The target is an SGNH hydrolase-type esterase domain-containing protein from Eubacteriales.

Target sequence: MTGRILCLGDSLTYGFGLPRGLVWTALCAAQTGAELLGGGVNGNTTGGMLAVLPDLLVREHPDAVLLMGGTNDIAYGGDLAGARSNMGAMAHLIIAGGGLPLIGIPPGLRRPIRREWAELMPERAAELLAEYQSWLRRFAAAFRLPVLDFDRAFTRWGEEGLFQPDGLHPNAAGHCLMAETAAALIRSL

Starting minibinder: MKKKYKDLSREEKQELFSENFKEFQAEYAASGGSINALEFVERFIRKIMGDEAADAFVKKWDSI

Predicted complex (target, then binder):
């Protein structure tokens, strides 16, 4: 048994705009045989994730929880400090509940973003997200938590053809890359 | 006599978490957001895992 993994997050975890069988959590489950429980909610913030996490820990008893959030906190509110605090809180609630937190690093904002969303973002949203990504890597290192670094996976591949026209959400090919990245981490656990 | 947290089985940890979190969740909701999430969780860790675990958490956090 490779274990039960709760994948908690936002649209990047949910797989916005794709059929359910083509999202990286489904593909990764098929590749590894691990049970990946989908817990992504479109538009979710780290606060929204924290609000539901304790009930999910009690109900699902996951061996691990993949936490990937903060993109919406930063894109809509520039709330770097809140995202950091909530991620720290969630990671420690998971430990207190007997599970293993896995820290997901979301992709950066390096592509043209659809105007309707870009107009809602703080001027330095891409820079703030990069600071957050760096902090997540340092946080995970300090607490010796495993990292699922989707940002590095995308930068290594070059990102072309892997995102939807909105510039924010991976397409089906991007989800294949995410699934392979996640599968590699799961096999190493 | 209570077992130390480290000596609990995973199921016992899950039960202890469940039994205690509902109380803290109600307290956090009643605060109206006046307590930040990390401070709230530190108090929870201190209650269920003990002072040593909570102090270690704070020390590591401050080192980031």
């Amino acid at each position: 048994m490779t274990g039960r993994i709760l994948c908690l997050g936002d649209s990047l975890t949910y797989g916005f705009g794709l059929p359910r069988g083509l999202v990286w959590t489904a593909l990764c489950a098929a590749q590894t045989g691990a049970e990946l429980l989908g817990g992504g909610v479109n538009g979710n913030t780290t606060g929204g994730m924290l609000a539901v996490l304790p009930d999910l820990l009690v109900r699902e008893h996951p061996d691990a929880v993949l936490l990937m959030g903060g993109t919406n906190d930063i894109a809509y509110g520039g709330d770097l400090a809140g995202a950091r605090s909530n991620m720290g809180a969630m990671a420690h609630l998971i430990i207190a509940g007997g599970g293993l937190p896995l820290i997901g690093i979301p992709p950066g904002l390096r592509r043209p973003i659809r105007r309707e969303w870009a107009e809602l973002m703080p001027e330095r949203a891409a820079e703030l997200l990069a600071e957050y990504q760096s902090w997540l890597r340092r946080f995970a290192a300090a607490f010796r938590l495993p990292v699922l670094d989707f940002d590095r996976a995308f930068t290594r591949w070059g990102e072309e053809g892997l995102f939807q026209p909105d510039g924010l959400h991976p397409n089906a090919a991007g989800h294949c890359l995410m699934a392979e990245t996640a599968a590699a981490l799961i096999r190493s656990l | 006599m209570k077992k130390k947290y480290k000596d609990l089985s995973r199921e016992e940890k899950q039960e202890l978490f469940s039994e205690n979190f509902k109380e803290f969740q109600a307290e956090y909701a009643a605060s109206g957001g006046s307590i930040n999430a990390l401070e709230f969780v530190e108090r929870f860790i201190r209650k269920i895992m003990g002072d040593e675990a909570a102090d270690a958490f704070v020390k590591k956090w401050d080192s980031i």

Every structure and effect that follows is a model's prediction, and none has been tested at the bench.

## Mutant 1: V41I

If we give the binder V41I, it will likely bind about as before. This replacement makes a hydrophobic side chain in its second helix slightly larger. Neither version finds a reliable position on the target, so we have no contacts to compare. The starting design remains our template, the best so far.

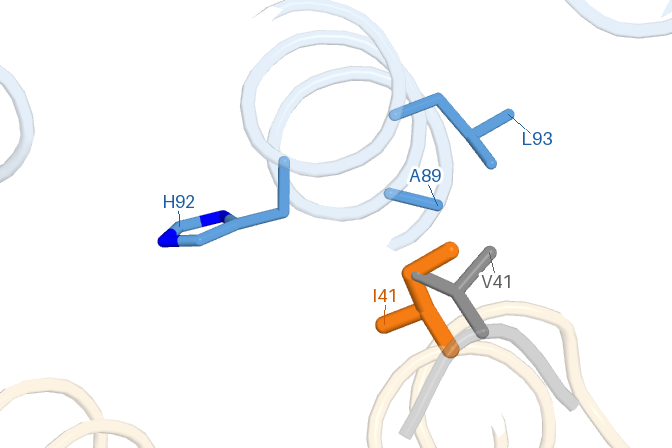
V41I near target A89, H92 and L93, with the old side chain gray, the new one orange and target residues blue. Here and below, any dashes link polar atoms that lie close in one sampled model; only those that persist from model to model count as bonds in the text.

## Mutant 2: K60I

Here we model K60I, and it appears to enhance binding. With lysine in the third helix, the binder has no dependable placement. With isoleucine it settles, and I60 rests against target A142 and F143. That greasy patch presumably prefers a compact hydrocarbon to a long, charged chain. This becomes the template.

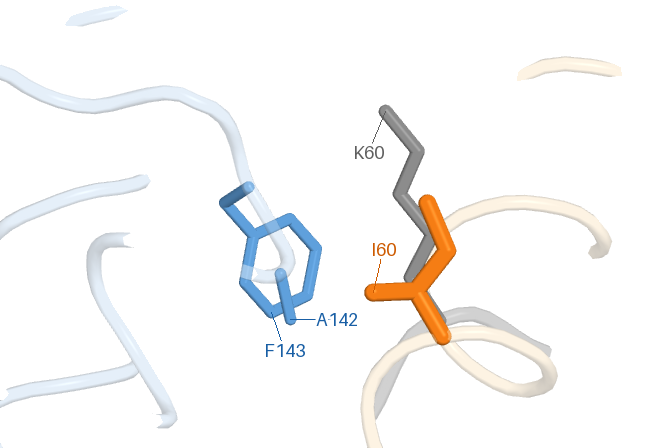
K60I beside target A142 and F143.

## Mutant 3: F21L

According to the prediction, F21L makes the binder about equally good at holding the target. In the first helix, phenylalanine touches target P54 and L93, while leucine touches P54 and V58. One hydrophobic contact seems to substitute for another. We keep F21.

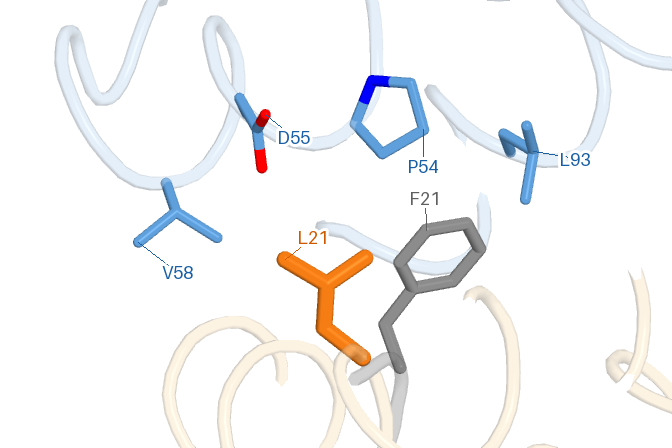
F21L with target P54, D55, V58 and L93.

## Mutant 4: R10G

R10G sharply weakens predicted binding. The arginine, in the first helix, forms a salt bridge with target D63, and with glycine the binding position becomes uncertain. Glycine removes the side chain and also tends to destabilize helices, so we cannot simply blame the lost charge. R10 stays.

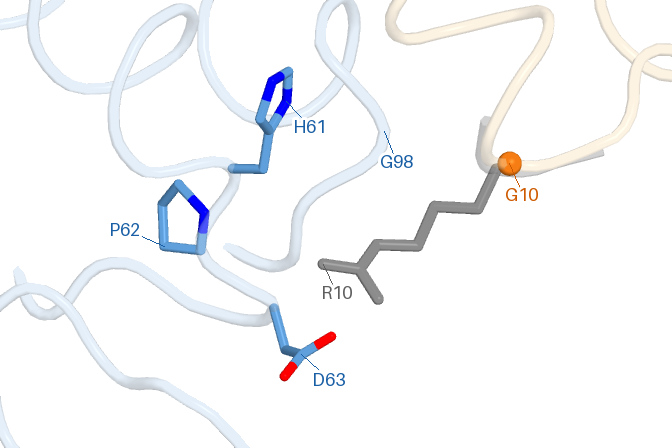
R10G near target H61, P62, D63 and G98.

## Mutant 5: I60M

Now I60M. The computed verdict is a large loss. Isoleucine lies against target A142 and F143, but methionine leaves the binder without a clear placement. Lysine and methionine are both long and flexible, which suggests that this patch wants a short, branched shape as well as hydrophobicity. We keep I60.

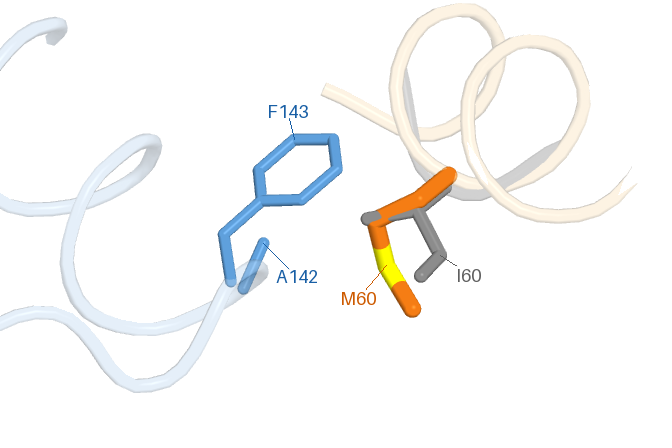
I60M beside target A142 and F143.

## Mutant 6: Y5L+R10N+V41I

The predicted effect of Y5L+R10N+V41I is strongly detrimental. In the template, loop residue Y5 hydrogen-bonds to the backbone of target I95 and A96, R10 pairs with target D63, and V41 sits against target A89, H92 and L93. The mutant has no trustworthy placement. Leucine lacks tyrosine's hydroxyl, asparagine lacks the charge, and isoleucine adds bulk, but we cannot separate their effects. The template stands.

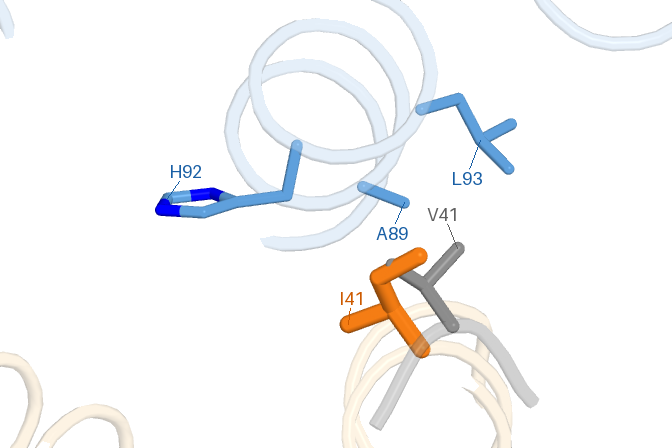
V41I with target A89, H92 and L93.

## Mutant 7: V41M+I64Y

Given V41M+I64Y, the binder will likely bind much worse. V41 lies against target A89, H92 and L93, and the terminal I64 nestles among target W135, R138, F139, A142 and F143. With both enlarged, the model cannot place the binder convincingly. Crowding at either site is plausible. We keep neither replacement.

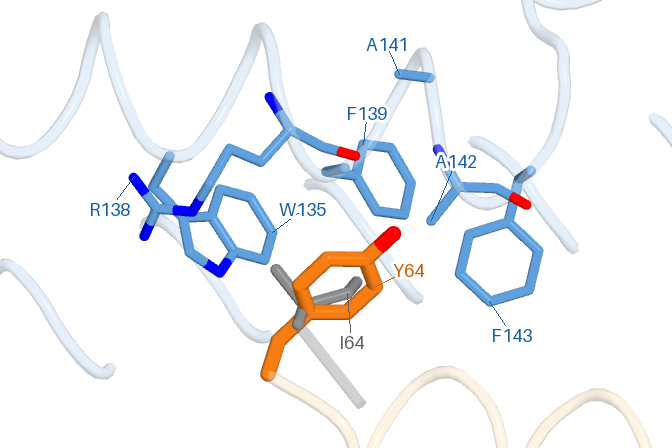
I64Y, laid onto the earlier design's pose, with target W135, R138, F139, A141, A142 and F143.

## Mutant 8: F17I+L38I

This time we model F17I+L38I, and it appears to enhance binding greatly. In the first helix, I17 retains phenylalanine's contacts with target P54, L93 and A96, but gives up L57, V58 and G97. In the second, L38 touches target G88, whereas I38 also reaches S85 and A89.

Meanwhile, binder Q14 moves against target L57 and V58, and trades packing on H61 for a hydrogen bond to it. Binder Y5 loses its bond to target I95, and binder K13 leaves target G98. Perhaps the branched side chains let the helices seat better, though neither replacement can take the credit alone. This is our new template.

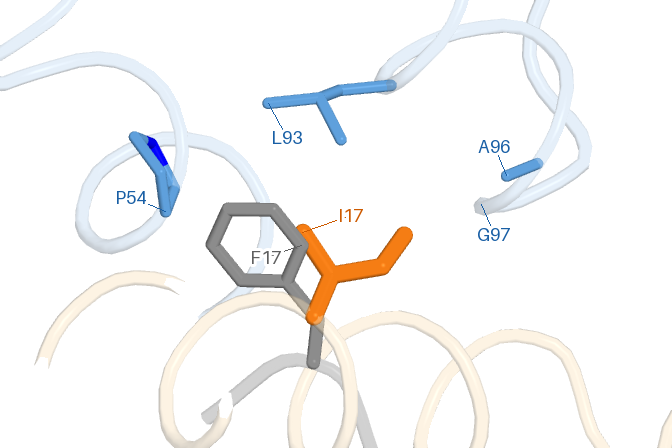
F17I, with the old binder laid onto the new pose, near target P54, L93, A96 and G97.

## Mutant 9: E11K+F21N+I38V

The prediction says E11K+F21N+I38V makes the binder far worse at holding the target. Position 11 still touches target H61, despite its reversed charge. F21 now covers target L50, A51 and P54, while asparagine reaches only P54. V38 gains a backbone hydrogen bond to target S85 but loses G88, and binder F40 leaves target L93. Thinner hydrophobic packing is a reasonable suspect. The template is unchanged.

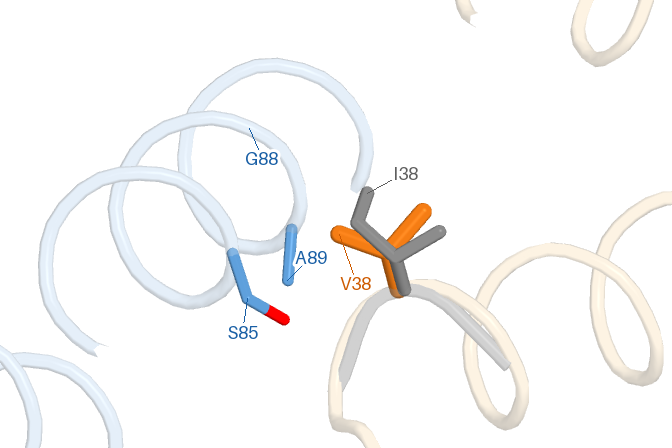
I38V beside target S85, G88 and A89.

## Mutant 10: I38L+F44Y

I38L+F44Y weakens modeled binding. Leucine keeps target G88 and makes a backbone hydrogen bond to S85, but loses isoleucine's packing against S85 and A89. In the same helix, F44 only grazes target L93 and A96, and tyrosine grazes L93. Isoleucine may fit this shallow surface better, although the added hydroxyl at 44 could matter too. We retain I38 and F44.

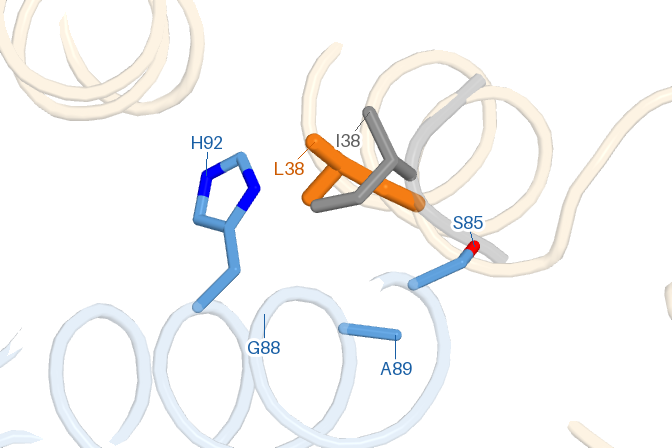
I38L with target S85, G88, A89 and H92.

## Mutant 11: Q14M+I38M+I64D

Next is Q14M+I38M+I64D. The predicted verdict is a heavy loss, with no reliable placement. Methionine cannot reproduce Q14's hydrogen bond to target H61, and it lacks the branching I38 presents to target S85, G88 and A89. Aspartate brings a charge to the largely hydrophobic patch around target W135, F139 and F143. Any of these could contribute, and none carries forward.

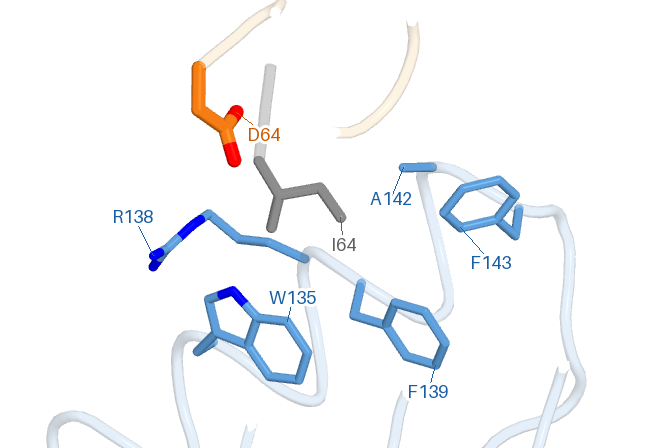
I64D, laid onto the earlier design's pose, with target W135, R138, F139, A142 and F143.

## Mutant 12: L16Y+S18A+Y28R

The computed effect of L16Y+S18A+Y28R is favorable. All three lie in the first helix, where positions 16 and 28 make no lasting target contact before or after. A18 still touches target P54 but lacks serine's hydrogen bond to D55, and binder F44 now rests on target L93. Alanine may steady the helix, but the contacts don't clearly explain the gain. The three together enter the template.

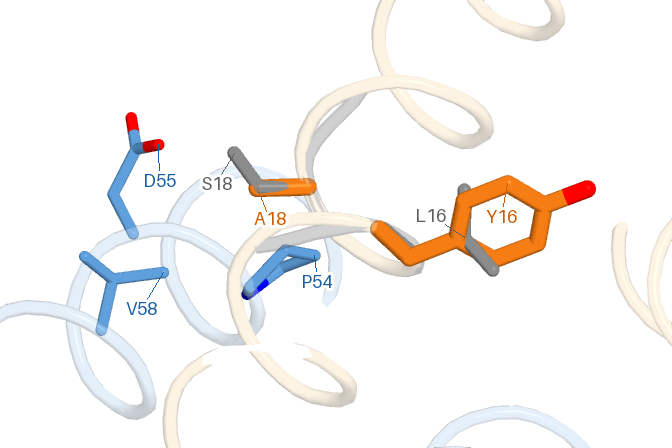
S18A and L16Y, with target P54, D55 and V58.

## Mutant 13: Q14L+F21E+W61L

With Q14L+F21E+W61L, the binder will likely bind far worse. L14 keeps target L57 and V58 and touches H61 and G97, but loses the hydrogen bond. E21 places a charge beside target L50 and P54 and gives up A51. In the third helix, W61 spans target S85, G88, W135 and F139, whereas leucine reaches only F139 and F143.

Binder R10 also loses its salt bridge, and binder I64 leaves target A142 and F143. Removing the aromatic rings may be the main cost, but neither change is isolated. We keep the template.

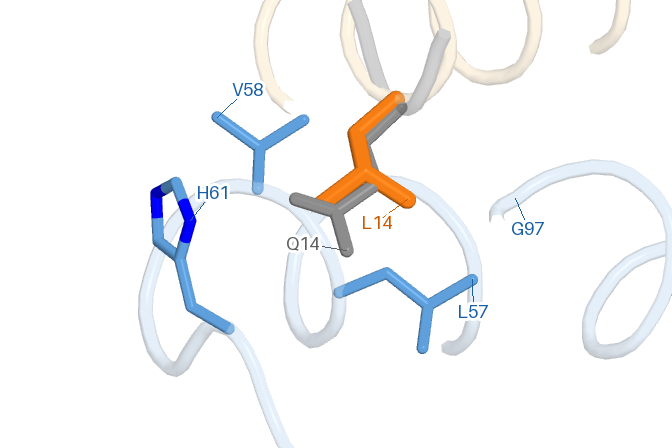
Q14L with target L57, V58, H61 and G97.

## Mutant 14: Q14K

We model Q14K, and it appears to leave binding essentially unaffected. Lysine loses the hydrogen bond to target H61, keeps L57 and V58, and adds G97. Binder R10 gains a bond to the backbone of target G98. So the H61 bond looks replaceable, perhaps because lysine's hydrocarbon stem preserves the packing. Q14 stays.

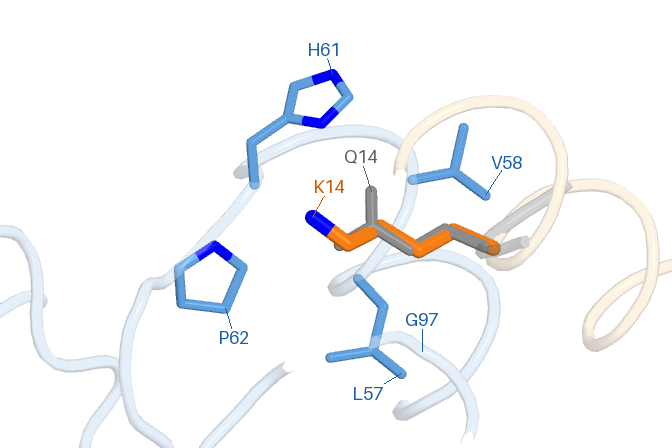
Q14K near target L57, V58, H61, P62 and G97.

## Mutant 15: R10N

By the prediction, R10N makes the binder about as good at holding the target. Asparagine gives up arginine's salt bridge to target D63 and hydrogen bond to the P62 backbone, and only brushes G97 and G98. Binder K13 and Q14 pick up contacts with target G97, which may compensate. The salt bridge thus seems dispensable on this template, even though glycine fared badly on an earlier one. We keep R10.

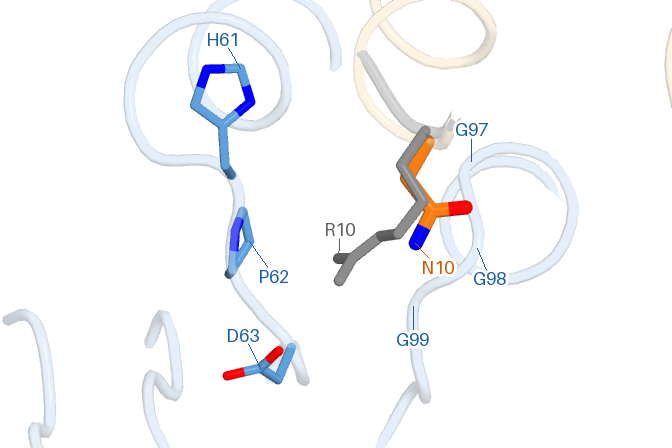
R10N with target H61, P62, D63, G97, G98 and G99.

## What this target wants

The best design comes from mutant 12 and carries L16Y+F17I+S18A+Y28R+L38I+K60I. It is predicted to bind far better than the start, with a confidently modeled interface.

Final sequence: MKKKYKDLSREEKQEYIAENFKEFQAERAASGGSINAIEFVERFIRKIMGDEAADAFVKIWDSI

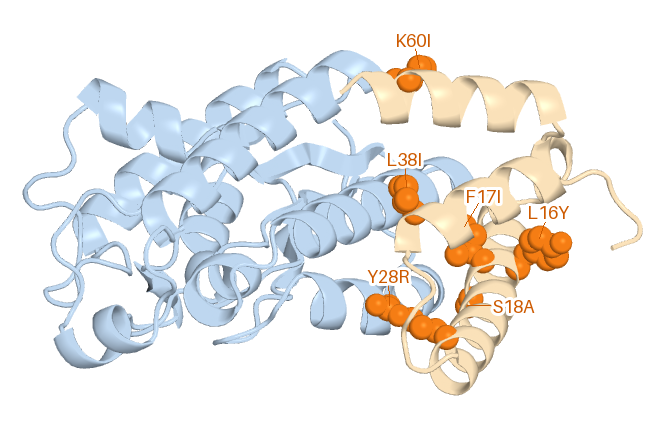
The final complex, with the target pale blue, the binder pale orange and side chains that differ from the start as orange spheres.

The predictions favor closely fitted hydrophobic side chains against the target's helices. The clearest case is isoleucine at binder position 60, against target A142 and F143. As a pair, isoleucines are also favored at 17, against target L93 and A96, and at 38, against G88 and A89.

Around these, the favored design keeps V41 on target A89 and L93, and F21 on L50, A51 and P54, with leucine tolerated at 21 on an earlier template. Binder F40 and F44 cover target L93, while binder F57, W61 and I64 cover the aromatic patch of target W135, F139 and F143.

The polar edge near target H61 and D63 looks more forgiving, accepting glutamine or lysine at binder position 14 and, on the last template, arginine or asparagine at 10. The predictions disfavor glycine at 10 and long, flexible chains at 60. More tentatively, since these changes came in groups, they disfavor polar residues at 21, aspartate or tyrosine at 64, methionine at 38 or 41, and shrinking W61.